Student: The target is a BlaI/MecI/CopY family transcriptional regulator from Bacteroidota: MKPTESELEILQVLWANGPSTVRQVNEQLSQAKEVGYTTTLKLMQIMHEKGLLSRTEEGRYHIYQALIGEAETQQHLLDRFVDTAFRGSAMKLVMQALGNSKATPQELAALQRLIDNLNPENN

The starting nanobody, numbered sequentially, is: QVKLQQSGGGLVQPGGSLRLSCAASESIISRSALGWYRQAPGNQRELVATINIDGNTHYADSVKGRFTISRDNAKNTVYLQMNNLEPGDTAVYYCNLVYPRGGGYREEYWGQGTQVTVSS

Predicted structure:
Amino acid sequence: MKPTESELEILQVLWANGPSTVRQVNEQLSQAKEVGYTTTLKLMQIMHEKGLLSRTEEGRYHIYQALIGEAETQQHLLDRFVDTAFRGSAMKLVMQALGNSKATPQELAALQRLIDNLNPENN
Amino acid sequence: QVKLQQSGGGLVQPGGSLRLSCAASESIISRSALGWYRQAPGNQRELVATINIDGNTHYADSVKGRFTISRDNAKNTVYLQMNNLEPGDTAVYYCNLVYPRGGGYREEYWGQGTQVTVSS
Repeated sequence: MKPTESELEILQVLWANGPSTVRQVNEQLSQAKEVGYTTTLKLMQIMHEKGLLSRTEEGRYHIYQALIGEAETQQHLLDRFVDTAFRGSAMKLVMQALGNSKATPQELAALQRLIDNLNPENN
Repeated sequence: QVKLQQSGGGLVQPGGSLRLSCAASESIISRSALGWYRQAPGNQRELVATINIDGNTHYADSVKGRFTISRDNAKNTVYLQMNNLEPGDTAVYYCNLVYPRGGGYREEYWGQGTQVTVSS
């Protein structure tokens, strides 16, 4: 299941904050940009109908939770990005990122360890 | 279909501890959103703790630091460890499992409930 950009924004709030009401999600989204309560309500209702969210009553409010995992969703989005922008070549993505020359020494060390682990001839 | 069998609970003095268990009849805990809710007489049901699909936990402010939700995927069981219990924790506790089935469909299951009573 692939969320839209707007749906992903809502999922990120729920992944970070846990079970939330529509108002709580809307307040968080409104910190970054102007988003109407009714817009958030409609989208979360649609996401519930699509199976992206669960909905449970707590008093007079509905509490929503994400039903898809953050890690799995991020992996799917990354795979699509690589497929679309780099013609399925993760190596092209890595080379483009390294060409930016903004990685810290700690990040470069982590990348070197990852490369070493992927090359069985070095072990 | 899936059945949630709860165990644990009972009568305990203030400051005491209890551990609630909720075993699922099928091996789906690792792919589900899990939670514990409670309802005291005359009150509405309230959320106590959750584990999301990624395994991250969230707690109601009233129990934070005292309660711990966990799961054992091999035993297909979710737990609620309740420490430093207070009279205000007296309620029937319910476990909840929501399993996403592809195609936008989902299944929701509730345990039968277990009484927790905190009284001197």

Tutor: Every structure and outcome here comes from computed models of the complex, not from measurements.

Student: What does the first step, binder Thr50 to Val, do?

Tutor: Predicted affinity falls. Thr50, in CDR2, rests against target Pro19, and with valine the complex has no reliable pose. The two side chains are similar in size, so the hydroxyl may matter.

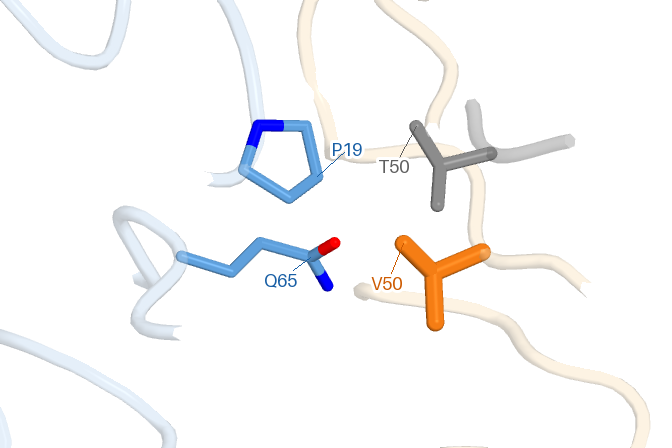
Thr50 to Val near target Pro19 and Gln65, with the old side chain gray, the new one orange and target residues blue. Only one of the repeated predictions is pictured each time, with dashes for its possible hydrogen bonds; only those that persist from model to model count as bonds in the text.

Student: And Asp54 to Leu, also in CDR2?

Tutor: It ranks lower. Asp54 touches target Gly69 and Glu70 and hydrogen bonds to the Glu70 backbone. Leucine, whose placement is uncertain, removes a pairing of like charges but has no side-chain group to make that bond.

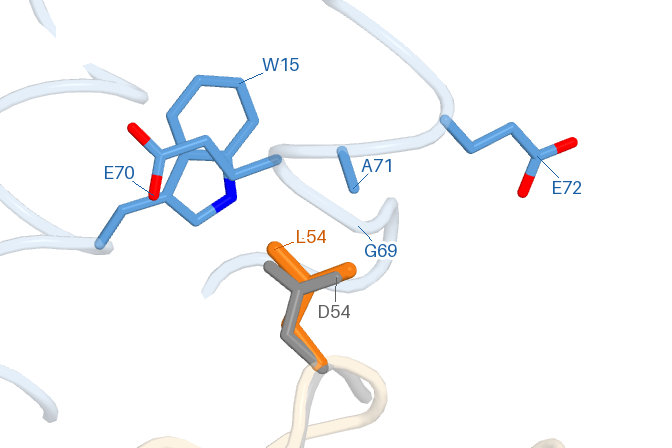
Asp54 to Leu, overlaid on the earlier pose near target Gly69 and Glu70.

Student: What about Asp54 to Tyr?

Tutor: Predicted affinity falls again, with no dependable pose. Tyrosine can hydrogen bond, but its hydroxyl probably lies too far out to replace aspartate's.

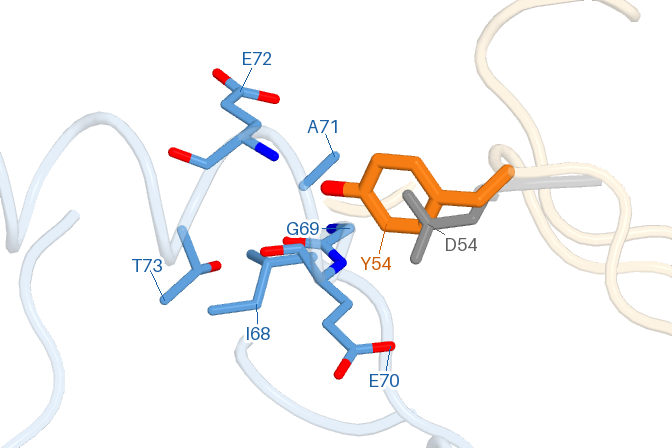
Asp54 to Tyr, overlaid on the earlier pose near target Glu70 and Ala71.

Student: How does Ala33 to Val fare in CDR1?

Tutor: It ranks higher and becomes the current lead. Alanine only grazes target Leu67, whereas valine sits against it. The two extra methyl groups plausibly fill a small hydrophobic gap.

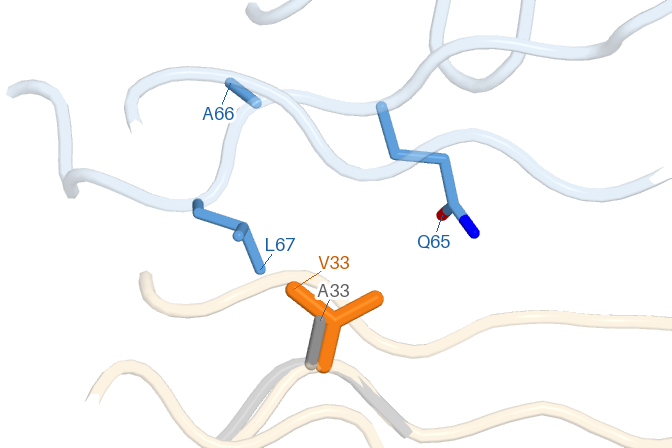
Ala33 to Val beside target Leu67.

Student: What happens with Val98 to Asp in CDR3?

Tutor: Predicted affinity falls. Val98 lies against target Ser54 and Leu67. The variant cannot be placed confidently, but burying a charge beside leucine would likely be costly.

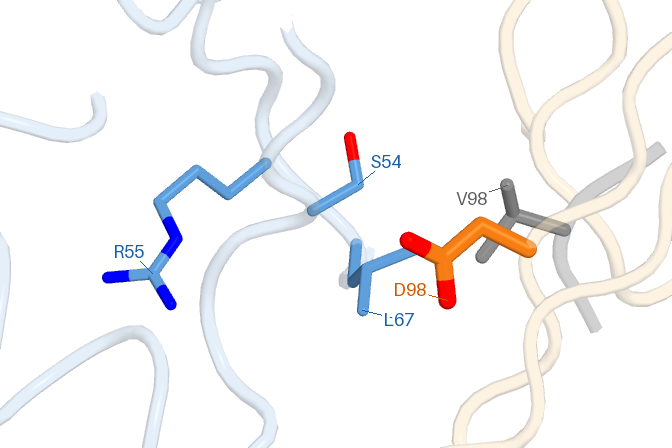
Val98 to Asp near target Ser54 and Leu67.

Student: Suppose Ile53 to Val comes with Asp54 to Tyr?

Tutor: That CDR2 pair ranks far lower. In the current lead, Ile53 touches target Gly69 and Asp54 bonds to the backbone of target Glu70. Both contacts could suffer, but there is no trustworthy pose to show it.

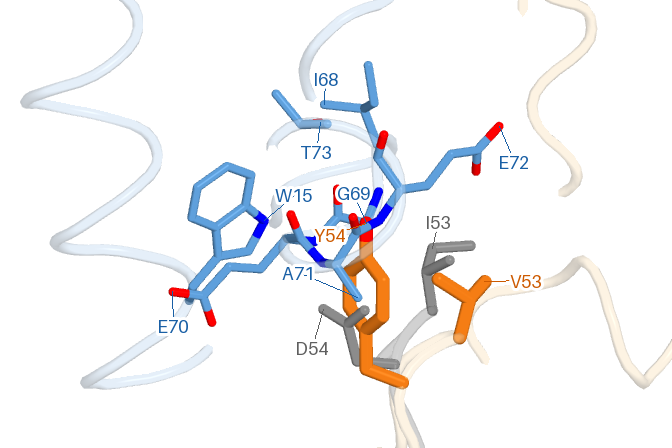
Ile53 to Val and Asp54 to Tyr, overlaid on the earlier pose near target Gly69 and Glu70.

Student: And Pro100 to Thr with Gly104 to Leu, in CDR3?

Tutor: Predicted affinity falls. Pro100 brushes target Leu67, and threonine adds only a faint touch on Gly51. Gly104 skims target Met1 and Glu49 through Gly51, while leucine finds no lasting partner. Elsewhere, contacts appear with target Gly59 and Ile68, but binder Glu46 leaves target Glu58 and binder Trp110 leaves target Thr56. Neither mutation can be singled out.

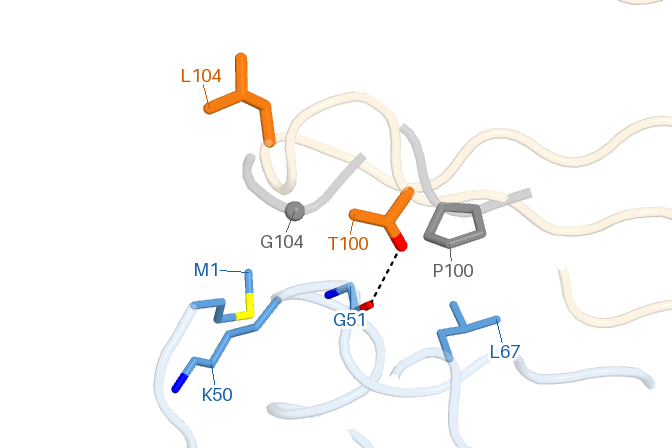
Pro100 to Thr and Gly104 to Leu near target Gly51 and Leu67.

Student: What does Val33 to Tyr do?

Tutor: It ranks far lower, without a reliable pose. Valine improves on alanine beside target Leu67, but a whole aromatic ring probably exceeds the space available.

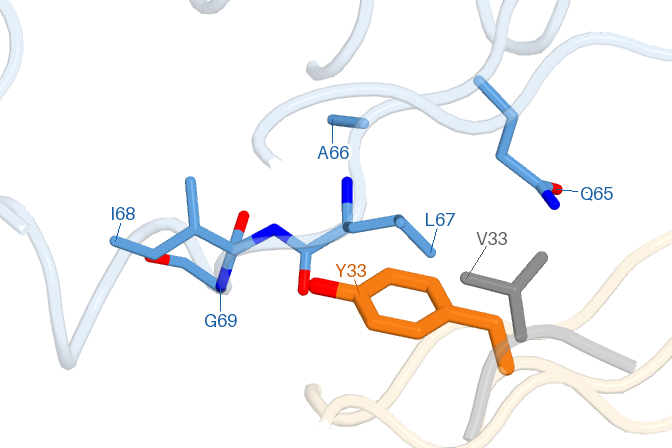
Val33 to Tyr near target Ala66 and Leu67.

Student: How about Asp54 to Leu, now with Val33 present?

Tutor: Predicted affinity falls sharply, and the pose is again uncertain. Better packing at position 33 apparently cannot replace aspartate's bond to the target Glu70 backbone.

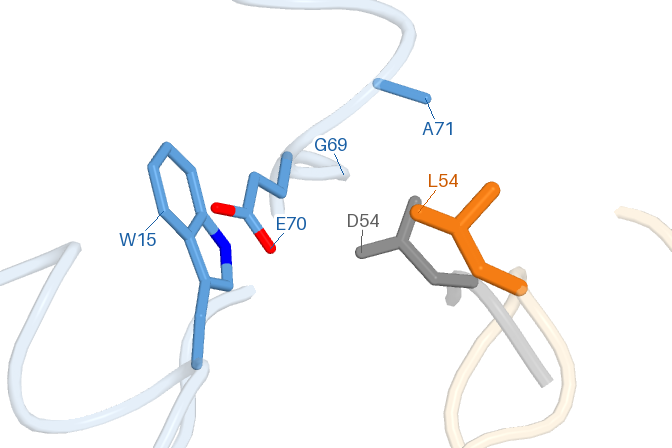
Asp54 to Leu, overlaid on the earlier pose near target Trp15 and Glu70.

Student: What comes of Thr50 to Lys with Val98 to Ile?

Tutor: The pair ranks far lower and gives no convincing complex. Larger side chains might crowd target Pro19 at binder position 50, or target Ser54 and Leu67 at position 98. Either or both could be responsible.

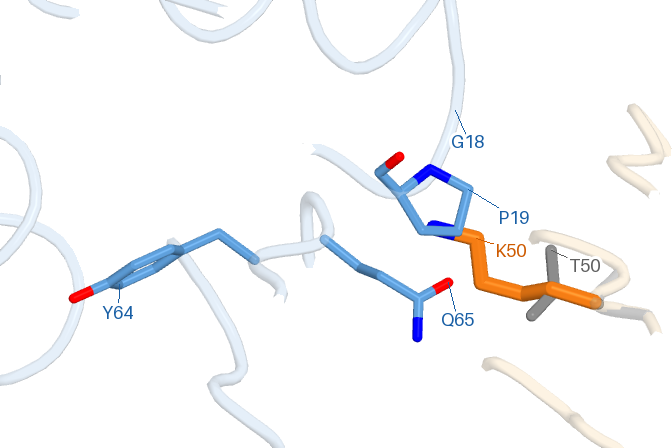
Thr50 to Lys, overlaid on the earlier pose near target Pro19 and Gln65.

Student: And Val33 to Thr with Arg106 to Phe?

Tutor: Predicted affinity falls steeply. Arg106, in CDR3, hydrogen bonds to both the side chain and backbone of target His48, which phenylalanine cannot do. Threonine would also bring polarity to valine's contact with target Leu67. With two mutations and an uncertain pose, both explanations are tentative.

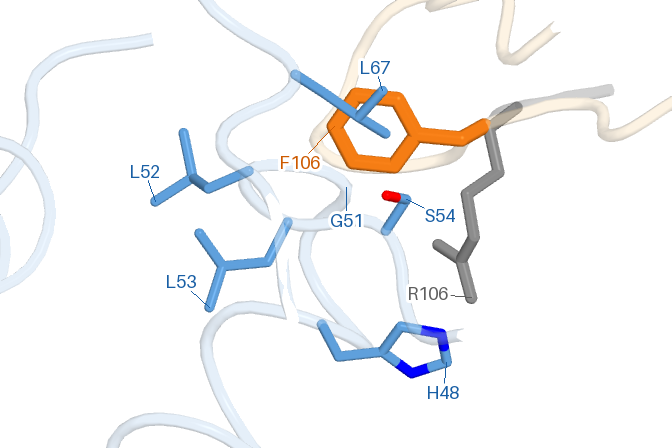
Arg106 to Phe, overlaid on the earlier pose near target His48 and Leu67.

Student: What about Asn56 to Lys with Glu107 to Asp?

Tutor: Predicted affinity rises, and both join Val33 in the current lead. Asn56, in CDR2, has no stable partner, whereas the longer lysine hydrogen bonds to the backbone of target Trp15. Position 107, in CDR3, makes no lasting target contact either way. The new bond is a plausible cause, though this step does not separate the two mutations.

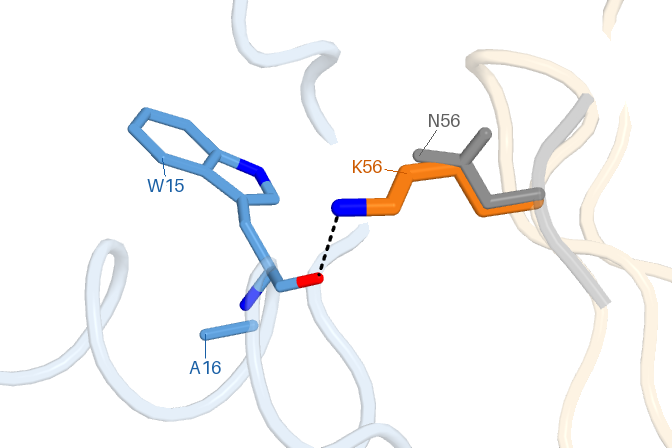
Asn56 to Lys near target Trp15 and Ala16.

Student: How does Thr50 to Asn do?

Tutor: It ranks lower. In the current lead, threonine lies against target Pro19 and Gln65. Asparagine keeps the Pro19 contact and hydrogen bonds to Gln65, so the contacts do not explain the drop.

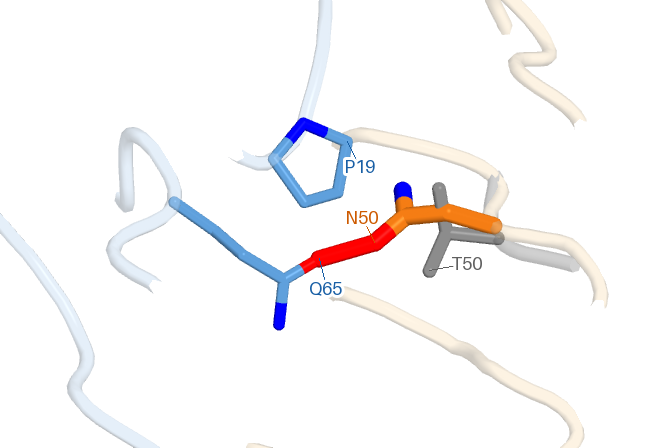
Thr50 to Asn beside target Pro19 and Gln65.

Student: What follows from Ile53 to Arg with Gly104 to Asp?

Tutor: A large fall in predicted affinity, with no dependable pose. Ile53 rests on target Leu67 and Gly69, and Gly104 lightly touches a patch including target Glu49. Added charge and bulk could be unwelcome at either site.

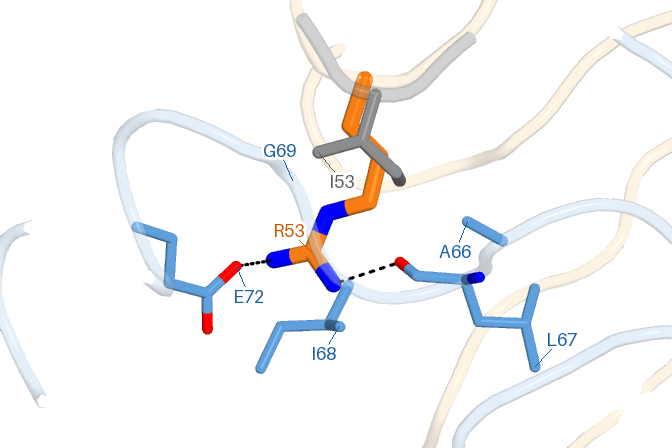
Ile53 to Arg near target Leu67 and Gly69.

Student: And Arg106 to Tyr?

Tutor: It ranks about the same, so the current lead keeps arginine. Tyrosine still touches target His48 and Leu67 and bonds to the histidine, but its backbone partner is target Arg55 instead of His48. It also meets target Ser54, and binder Glu108 bonds to target Thr56. Meanwhile Val33 loses target Leu67 and Val98 loses target Ser54, so gains and losses seem to cancel.

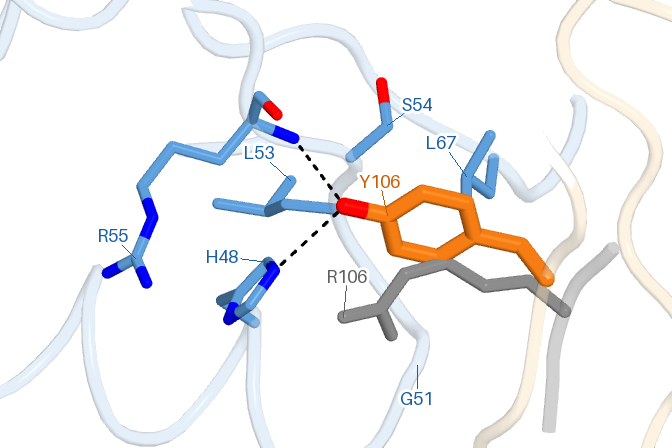
Arg106 to Tyr near target His48, Ser54 and Arg55.

Student: What does His58 to Trp do in CDR2?

Tutor: It ranks higher and is carried into the current lead. Histidine touches target Gly18 and Pro19, tryptophan only Pro19. A broad aromatic face often suits a proline ring, which may explain a gain that the contacts alone do not.

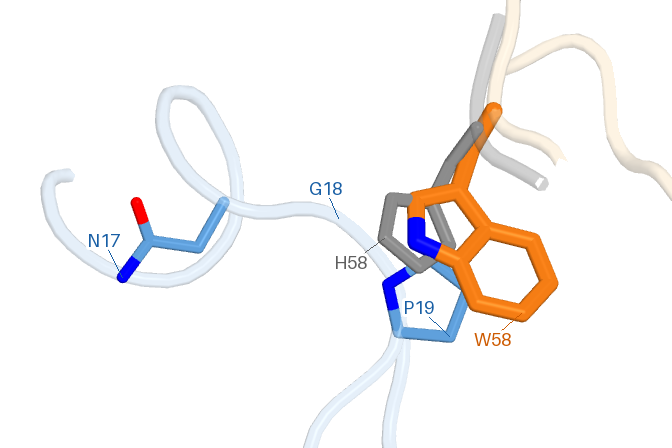
His58 to Trp beside target Gly18 and Pro19.

Student: How about Ile53 to Phe?

Tutor: Predicted affinity falls a long way. Phenylalanine keeps target Leu67 and Gly69 and adds Ile68, but binder Asp54 no longer nestles against target Gly69 and Glu70. The ring seems to gain its contact at its neighbor's expense.

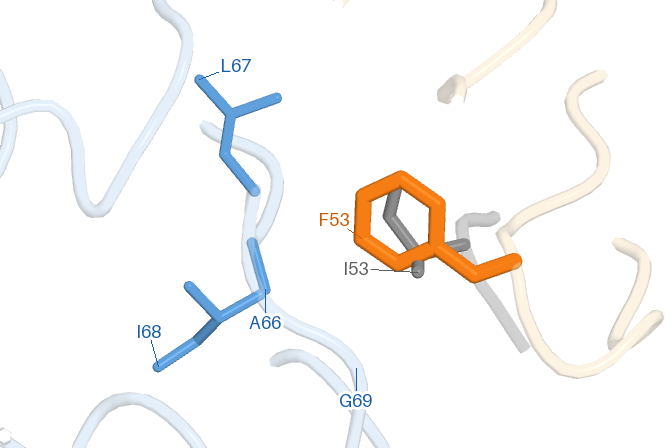
Ile53 to Phe near target Leu67, Ile68 and Gly69.

Student: And Arg106 to Asn?

Tutor: That ranks lower. Asparagine still touches target Leu67 but loses the packing and hydrogen bonds with His48, probably because it is too short.

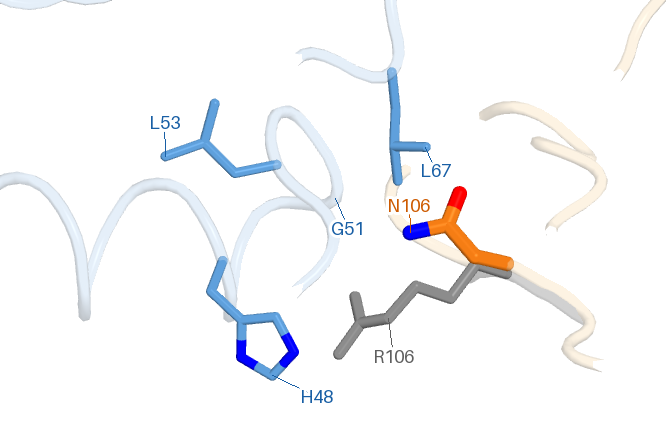
Arg106 to Asn near target His48 and Leu67.

Student: Which design is best overall?

Tutor: The one carrying Ala33 to Val, Asn56 to Lys, His58 to Trp and Glu107 to Asp. It ranks far higher than the start, and its predicted interface is moderately confident.

Its sequence is: QVKLQQSGGGLVQPGGSLRLSCAASESIISRSVLGWYRQAPGNQRELVATINIDGKTWYADSVKGRFTISRDNAKNTVYLQMNNLEPGDTAVYYCNLVYPRGGGYRDEYWGQGTQVTVSS

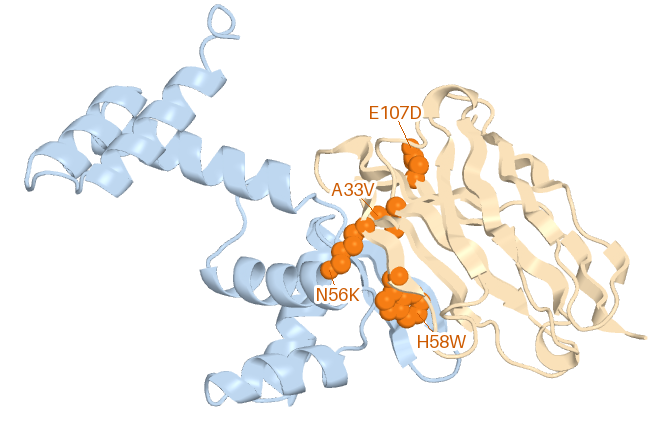
The whole final complex, with the target pale blue, the binder pale orange and side chains that differ from the start as orange spheres.

Student: So what does this target want from a binder?

Tutor: The predictions favor modest aliphatic side chains around target Leu67, supplied by binder Val33, Ile53 and Val98. Against target Pro19, they favor Thr50 and the broad ring of Trp58, alongside Leu47. Framework Tyr37, Gln44 and Leu47 also meet target Thr56, Gly59 and Glu58 respectively, though no step varies them.

Around that packing, they favor polar groups that reach the target's backbone. Binder Asp54 bonds to Glu70 despite the like charges, and Lys56, which arrives together with Asp107, bonds to Trp15 and Ala16 in the final model. Position 106 appears to need length and hydrogen bonding to target His48, from arginine or about equally from tyrosine.

They disfavor aromatic bulk at binder positions 33 and 53, a negative charge at 98, leucine or tyrosine at 54, valine or asparagine at 50, and a short side chain at 106.